Scientist: The target is glucokinase from Thermotoga maritima: MPKLKLIGVDLGGTTFSVGLVSEDGKILKKVTRDTLVENGKEDVIRRIAETILEVSDGEEAPYVGIGSPGSIDRENGIVRFSPNFPDWHNVPLTDELAKRTGKKVFLENDANAFVLGEKWFGAGRGHDHIVALTLGTGIGGGVVTHGYLLTGRDGIGAELGHVVVEPNGPMCNCGTRGCLEAVASATAIRRFLREGYKKYHSSLVYKLAGSPEKADAKHLFDAARQGDRFALMIRDRVVDALARAVAGYIHIFNPEIVIIGGGISRAGEILFGPLREKVVDYIMPSFVGTYEVVASPLVEDAGILGAASIIKERIGG

The starting nanobody, numbered sequentially rather than by an antibody scheme, is: EVQLVESGGGLVQPGGSLRLSCAASGFTFSEYAMYWVRQAPGKGLEWVSHISGSGGDTKYPDSVKGRFTISRDNAKNTLYLQMNSLRPEDTAVYYCARFPSWGNYGSEYDVRGQGTLVTVSS

Predicted complex (target, then binder):
Amino acid sequence: MPKLKLIGVDLGGTTFSVGLVSEDGKILKKVTRDTLVENGKEDVIRRIAETILEVSDGEEAPYVGIGSPGSIDRENGIVRFSPNFPDWHNVPLTDELAKRTGKKVFLENDANAFVLGEKWFGAGRGHDHIVALTLGTGIGGGVVTHGYLLTGRDGIGAELGHVVVEPNGPMCNCGTRGCLEAVASATAIRRFLREGYKKYHSSLVYKLAGSPEKADAKHLFDAARQGDRFALMIRDRVVDALARAVAGYIHIFNPEIVIIGGGISRAGEILFGPLREKVVDYIMPSFVGTYEVVASPLVEDAGILGAASIIKERIGG
Amino acid sequence: EVQLVESGGGLVQPGGSLRLSCAASGFTFSEYAMYWVRQAPGKGLEWVSHISGSGGDTKYPDSVKGRFTISRDNAKNTLYLQMNSLRPEDTAVYYCARFPSWGNYGSEYDVRGQGTLVTVSS
């Protein structure tokens, strides 16, 4: 009996991608389009539906999983609101796509889709207790406990990027101060590098980048590997913030595995080595040896695979 | 400035072959994964192939697997796509693209060239 193909939709504010995915997580086809949010929600929905039909033409693929930024009502398939889509207000996304495609459509928040992608296709396979973080422009998080996605009372739980790790730290875009996102995101790193130029302009970071305006996380970690003192100072701040947050997640969720993805996770052992060591400094002795901290294996494929995994989660597959 | 310049496109009969090249400059080429993508009129940007920065890991969609081979020469800052057994449905503008910078999670491609047209027709 042939296995069904999965359709994953990775919805972003700038682009969206639609992928056809085998049941074992291999991307068979992927089409990307500009989202063109400025054209209005009807145009965005129409273009997503057209792309779903394009990707699935000639295939047995009756199900669609869609990962969306923002607050969602997963039961009813509604996007309540998203900063990426300012004019979207209680959009019945799954119903609108189902009408246009003839397919059954499932919706999840993009960060929750990430932990599901890890559960079904990534480092979370075989685990029922998973914490996952994505370290990118912002910090997204997701939790699986007892094999189930943790969603909270109103479906907005597991905002892992907004735990406070520096009480008097930088302002976060969420309106509070000292969130993990405000210290350890790519955005935070770029801000630290721009602010640091006046005092640390001789740092290798700025040589590698060519200017303070171009300095980013890649330049930071490349310089840190070469022993640059300023780069190591910033790396240590990021590691400490992550370790405090991860220790909190370990205490609260007792996970088998903590998975860290997103662009910053490509830093490798210059980040993960010190992080694993520093986490031990912040946890109760009873938790030592109960978890692993690993980089996500899904990197480039995380968005599509996360979206496709929504199908597997919803239909048991 | 970061530049990607595609070449090698042209008119070819079904069953024929072409080799596309992409000259990269303005960045450390070997540190980036690279893609070939294509666009037919009125269609989205279809993924065609992927290669890791080192060149050791390649991926293809089913539509081109076995017919297309992506490769790179990091000493020459050049990406290649060998296309064999071409079909009319392969007709498109072909672009090389760079995997996004580390800080731009969720973006599909952060730099794309001007493209090279491949037409497969009798």

Where does it sit?

Colleague: Its framework lies along a target strand, with binder Leu45 and Trp47 pairing backbones with target Thr32 and Lys30. Its CDR3 loop reaches the target helices bearing Lys218 and Arg266. All structures and effects on binding here are computed, presumably sensible estimates rather than measurements.

Scientist: What does changing binder Lys59 to Arg, in CDR2, do?

Colleague: The calculation disfavors it. Lys59 forms a salt bridge with target Asp301, whereas the Arg candidate cannot be placed reliably. The charge is the same, so side-chain shape may matter. Lys59 stays.

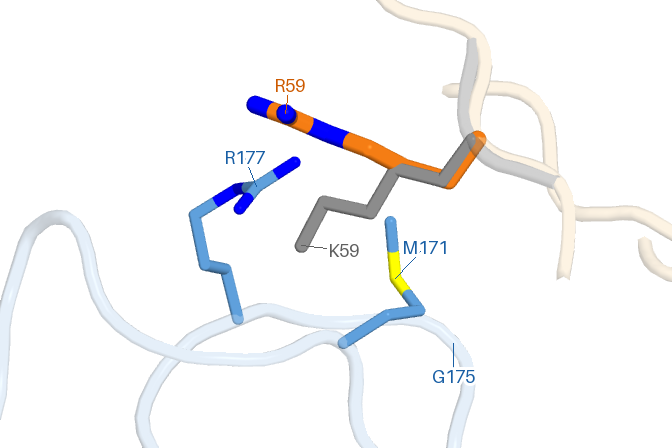
Lys59 to Arg, with the old binder overlaid on the new pose, the old side chain gray, the new orange, and target Met171, Gly175 and Arg177 blue. Only one of the repeated predictions is pictured each time, with dashes for its possible hydrogen bonds; the discussion ignores those that don't recur across predictions.

Scientist: And binder Asn104 to Ser, in CDR3?

Colleague: It is neither favored nor disfavored. Asn only grazes target Thr137, while Ser rests against target Asp216. Binder Gly103 gains a backbone hydrogen bond with target Ala217, but binder Glu108 loses its salt bridge to target Lys30, perhaps an even trade. Asn stays.

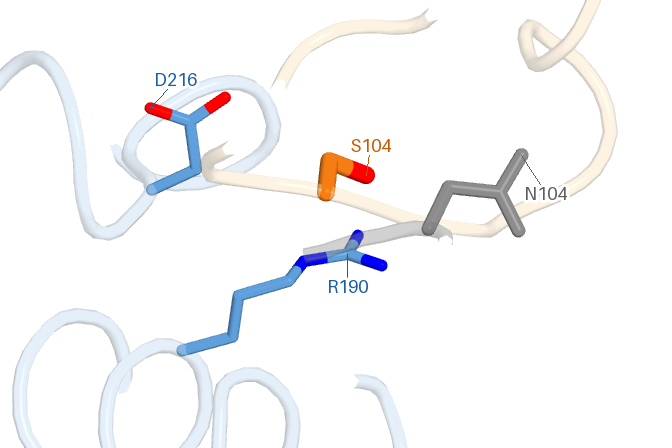
Asn104 to Ser, overlaid on the new pose, with target Arg190 and Asp216.

Scientist: What about Asn104 to Tyr?

Colleague: The calculation is indifferent again. Asn has little contact to lose, and the Tyr pose is too uncertain to interpret. The starting design remains the current lead.

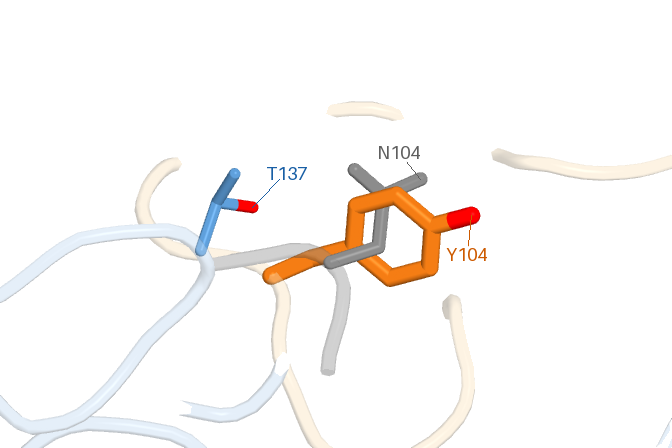
Asn104 to Tyr, with target Thr137.

Scientist: And Asn104 to Asp?

Colleague: This candidate is favored and becomes the current lead. Asp adds a negative charge to nearly the same shape, yet holds no consistent contact with the target, and binder Asp62 stops packing against target Leu28. The contacts don't explain the gain.

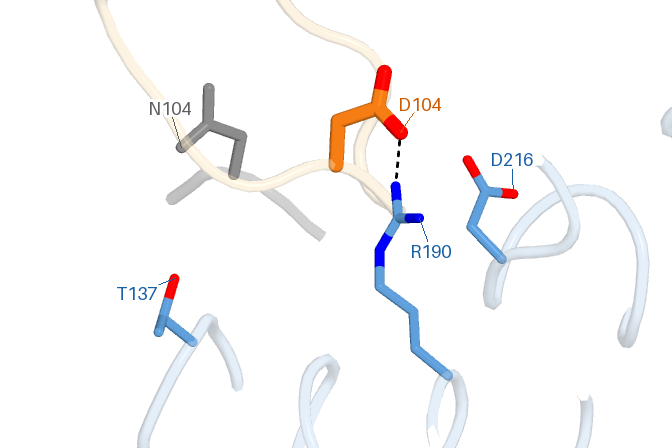
Asn104 to Asp, with target Thr137, Arg190 and Asp216.

Scientist: How does binder Trp102 to Phe, also in CDR3, fare?

Colleague: It is strongly disfavored. Trp nestles among target Ala217, Lys218, Phe221, Gly263, Ile264, Arg266 and Ala267, and with Phe no dependable pose emerges. The smaller ring probably cannot span that broad, partly hydrophobic patch. Trp102 stays.

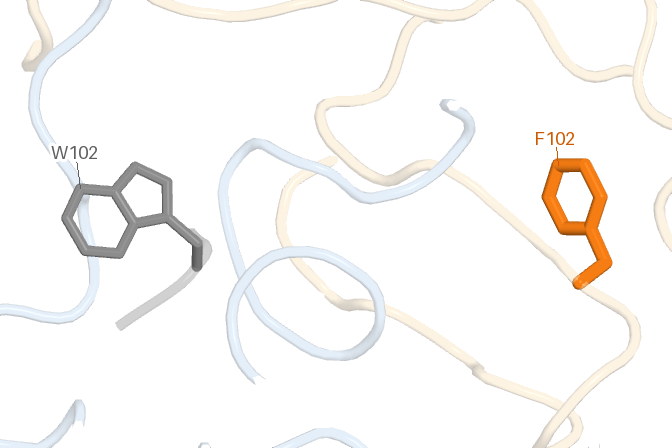
Trp102 to Phe, overlaid on the new pose, with no target residue near enough to draw.

Scientist: And its neighbor, Gly103 to Arg?

Colleague: The calculation heavily disfavors it, so Gly stays. Gly just brushes target Ala186, while Arg leaves the binder's placement uncertain. The loop may need glycine's flexibility, or lack room for a long charged side chain.

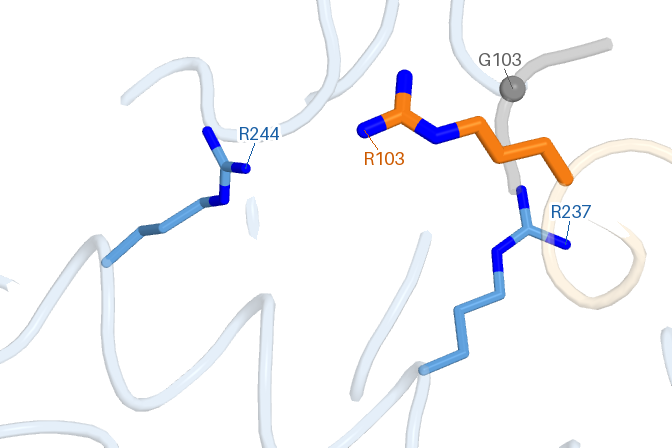
Gly103 to Arg, overlaid on the new pose, with target Arg237 and Arg244.

Scientist: Further along CDR3, what about Tyr109 to His?

Colleague: That is sharply disfavored too, and is dropped. Tyr only skims target Lys30 and Thr32, yet the His candidate has no trustworthy pose. Such light contacts hardly explain the loss; the larger ring may support the loop's shape.

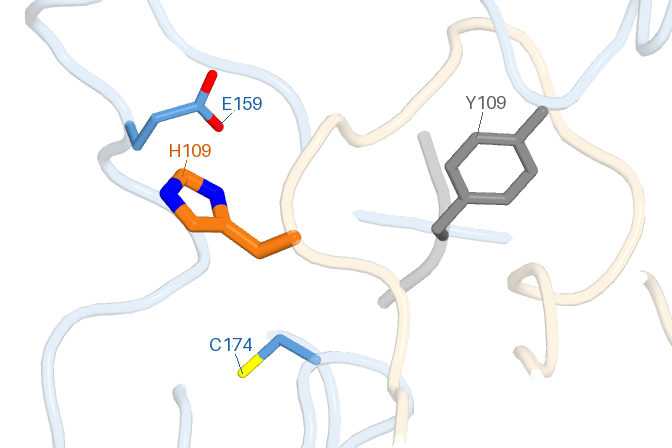
Tyr109 to His, overlaid on the new pose, with target Glu159 and Cys174.

Scientist: And Ser101 to Tyr, in the same loop?

Colleague: The calculation favors it, so Tyr101 joins Asp104 in the current lead. Ser scarcely reaches target Asp216 and Lys218, whereas Tyr lies against Lys218, whose hydrocarbon stem can suit a ring. Binder Tyr105 also gains contact with target Phe114 and Ala302, while binder Trp102 loses target Arg266 and Ala267. The benefit may come from the ring or from the loop resettling.

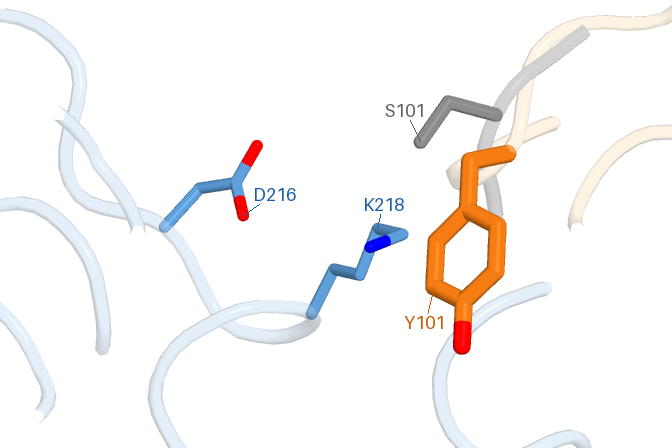
Ser101 to Tyr, with target Asp216 and Lys218.

Scientist: What happens with binder Phe99 to Asn, early in CDR3?

Colleague: It comes out level, and Phe stays. Phe leans against target Arg266 and Glu300, which Asn hardly reaches. Binder His50 gains a hydrogen bond to Glu300, so either that helps compensate or the ring contributes little.

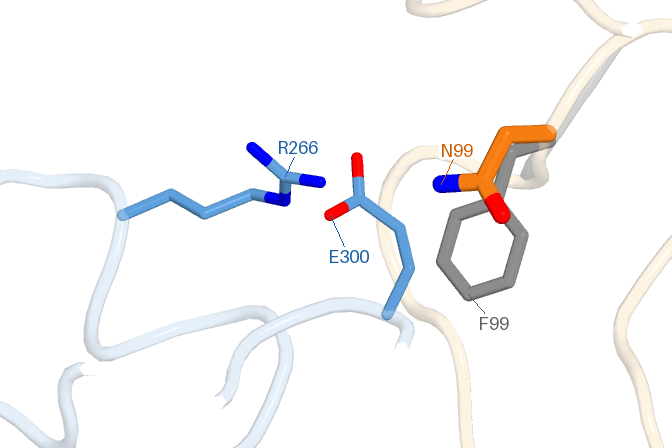
Phe99 to Asn, with target Arg266 and Glu300.

Scientist: And Phe99 to Lys?

Colleague: The calculation has no real preference, so the current lead stands. Lys contacts target Glu300 without forming a salt bridge. Binder Trp102 regains target Arg266 and Ala267, but binder Asp104 loses a hydrogen bond it now makes to the backbone of target Thr137. These shifts may cancel.

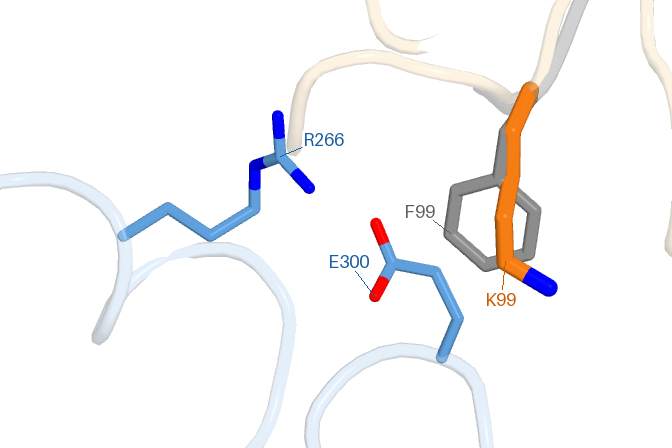
Phe99 to Lys, with target Arg266 and Glu300.

Scientist: And Phe99 to Glu?

Colleague: This change is favored and enters the current lead. Glu replaces ring packing with a salt bridge to target Arg266, despite lying near the like-charged target Glu300. Binder Lys59 gains a salt bridge to Glu300, and the backbone of binder Gly106 hydrogen bonds to target Thr15. The new pairings plausibly outweigh the repulsion, though Lys at 99 carries no penalty, so charge alone is an incomplete explanation.

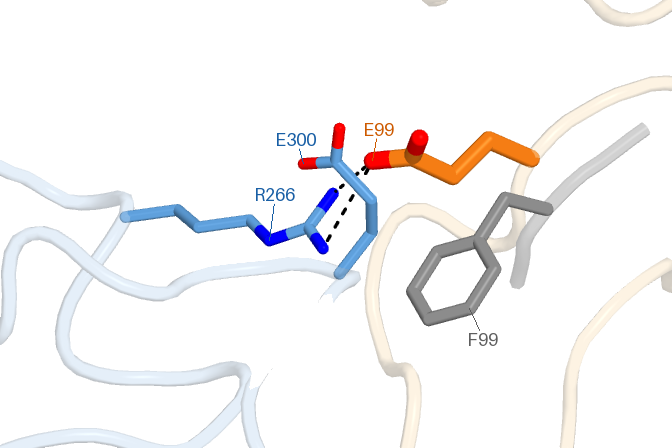
Phe99 to Glu, with target Arg266 and Glu300.

Scientist: With Glu99 in place, what does binder Tyr101 to Ser do?

Colleague: It is about neutral, and Tyr is kept. Ser trades packing against target Lys218 for a hydrogen bond to target Asp216. Binder Gly103 gains hydrogen bonding to target Thr137, while binder Glu31 loses its salt bridge to Lys218. Tyrosine's earlier advantage seems to depend on the surrounding sequence.

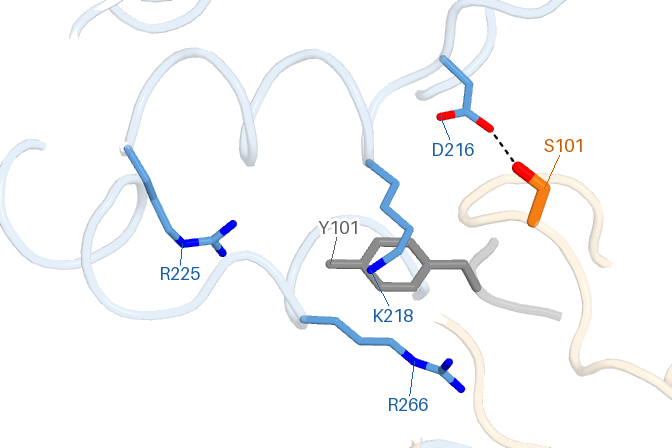
Tyr101 to Ser, with target Asp216, Lys218, Arg225 and Arg266.

Scientist: How about binder Asp104 to Gln?

Colleague: Neither is favored over the other, so Asp stays. In the current lead, Asp touches target Gly136 and hydrogen bonds to target Thr137. Gln bonds to the backbones of target Thr134, Thr137 and Gly138, but binder Trp102 loses target Phe221, and binder Tyr105 loses target Ala302 and Gly303. The added polar contact may be offset by lost aromatic packing.

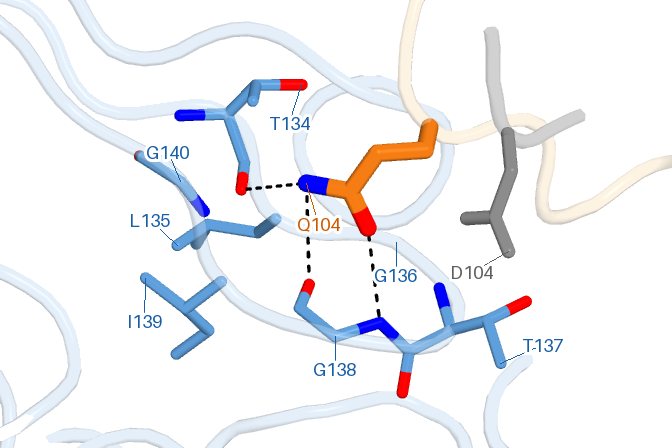
Asp104 to Gln, with target Thr134 through Gly140.

Scientist: And binder Tyr101 to Trp?

Colleague: The calculation slightly favors it, making it the current lead. Trp keeps the contact with target Lys218 and also lies against target Arg266, to which its backbone hydrogen bonds. The larger ring system may help by spanning both side chains.

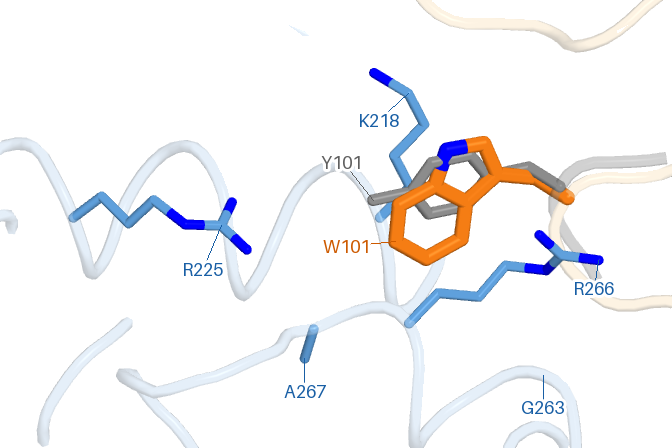
Tyr101 to Trp, with target Lys218, Arg225, Gly263, Arg266 and Ala267.

Scientist: Which candidate is best overall?

Colleague: The one combining Phe99 to Glu, Ser101 to Trp and Asn104 to Asp. It is strongly favored over the start, and its interface is predicted with confidence. Its sequence is: EVQLVESGGGLVQPGGSLRLSCAASGFTFSEYAMYWVRQAPGKGLEWVSHISGSGGDTKYPDSVKGRFTISRDNAKNTLYLQMNSLRPEDTAVYYCAREPWWGDYGSEYDVRGQGTLVTVSS

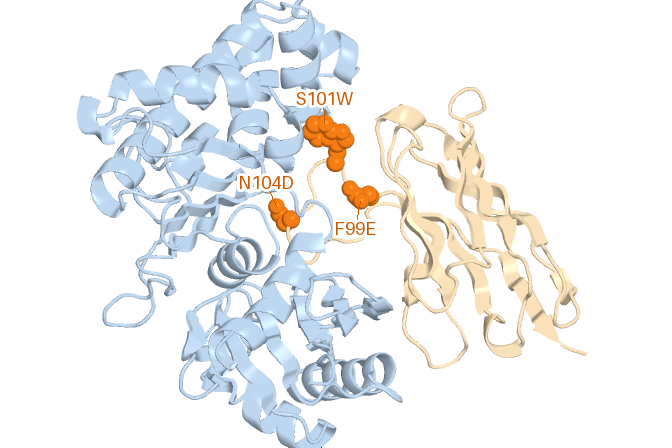
The whole final complex, with the target pale blue, the binder pale orange and side chains that differ from the start as orange spheres.

Scientist: So what does this target want from a binder?

Colleague: The predictions favor a framework paired with the target strand through binder Leu45 and Trp47, and a CDR3 that sets Trp102 against target Ala217, Lys218, Gly263 and Ile264. They favor complementary charges, with binder Glu99 facing target Arg266 and binder Lys59 facing target Glu300 and Asp301.

At binder position 104, beside the target's Thr137 loop, Asp is preferred to Asn, and Gln does about as well as Asp. At binder position 101, Trp has a small edge, while Tyr beats Ser only in some contexts.

The changes to avoid, by these predictions, are above all shrinking binder Trp102 to Phe, enlarging Gly103 to Arg and switching Tyr109 to His, and less severely Lys59 to Arg. Neither similar chemistry nor light contact with the target guarantees that a change is tolerated.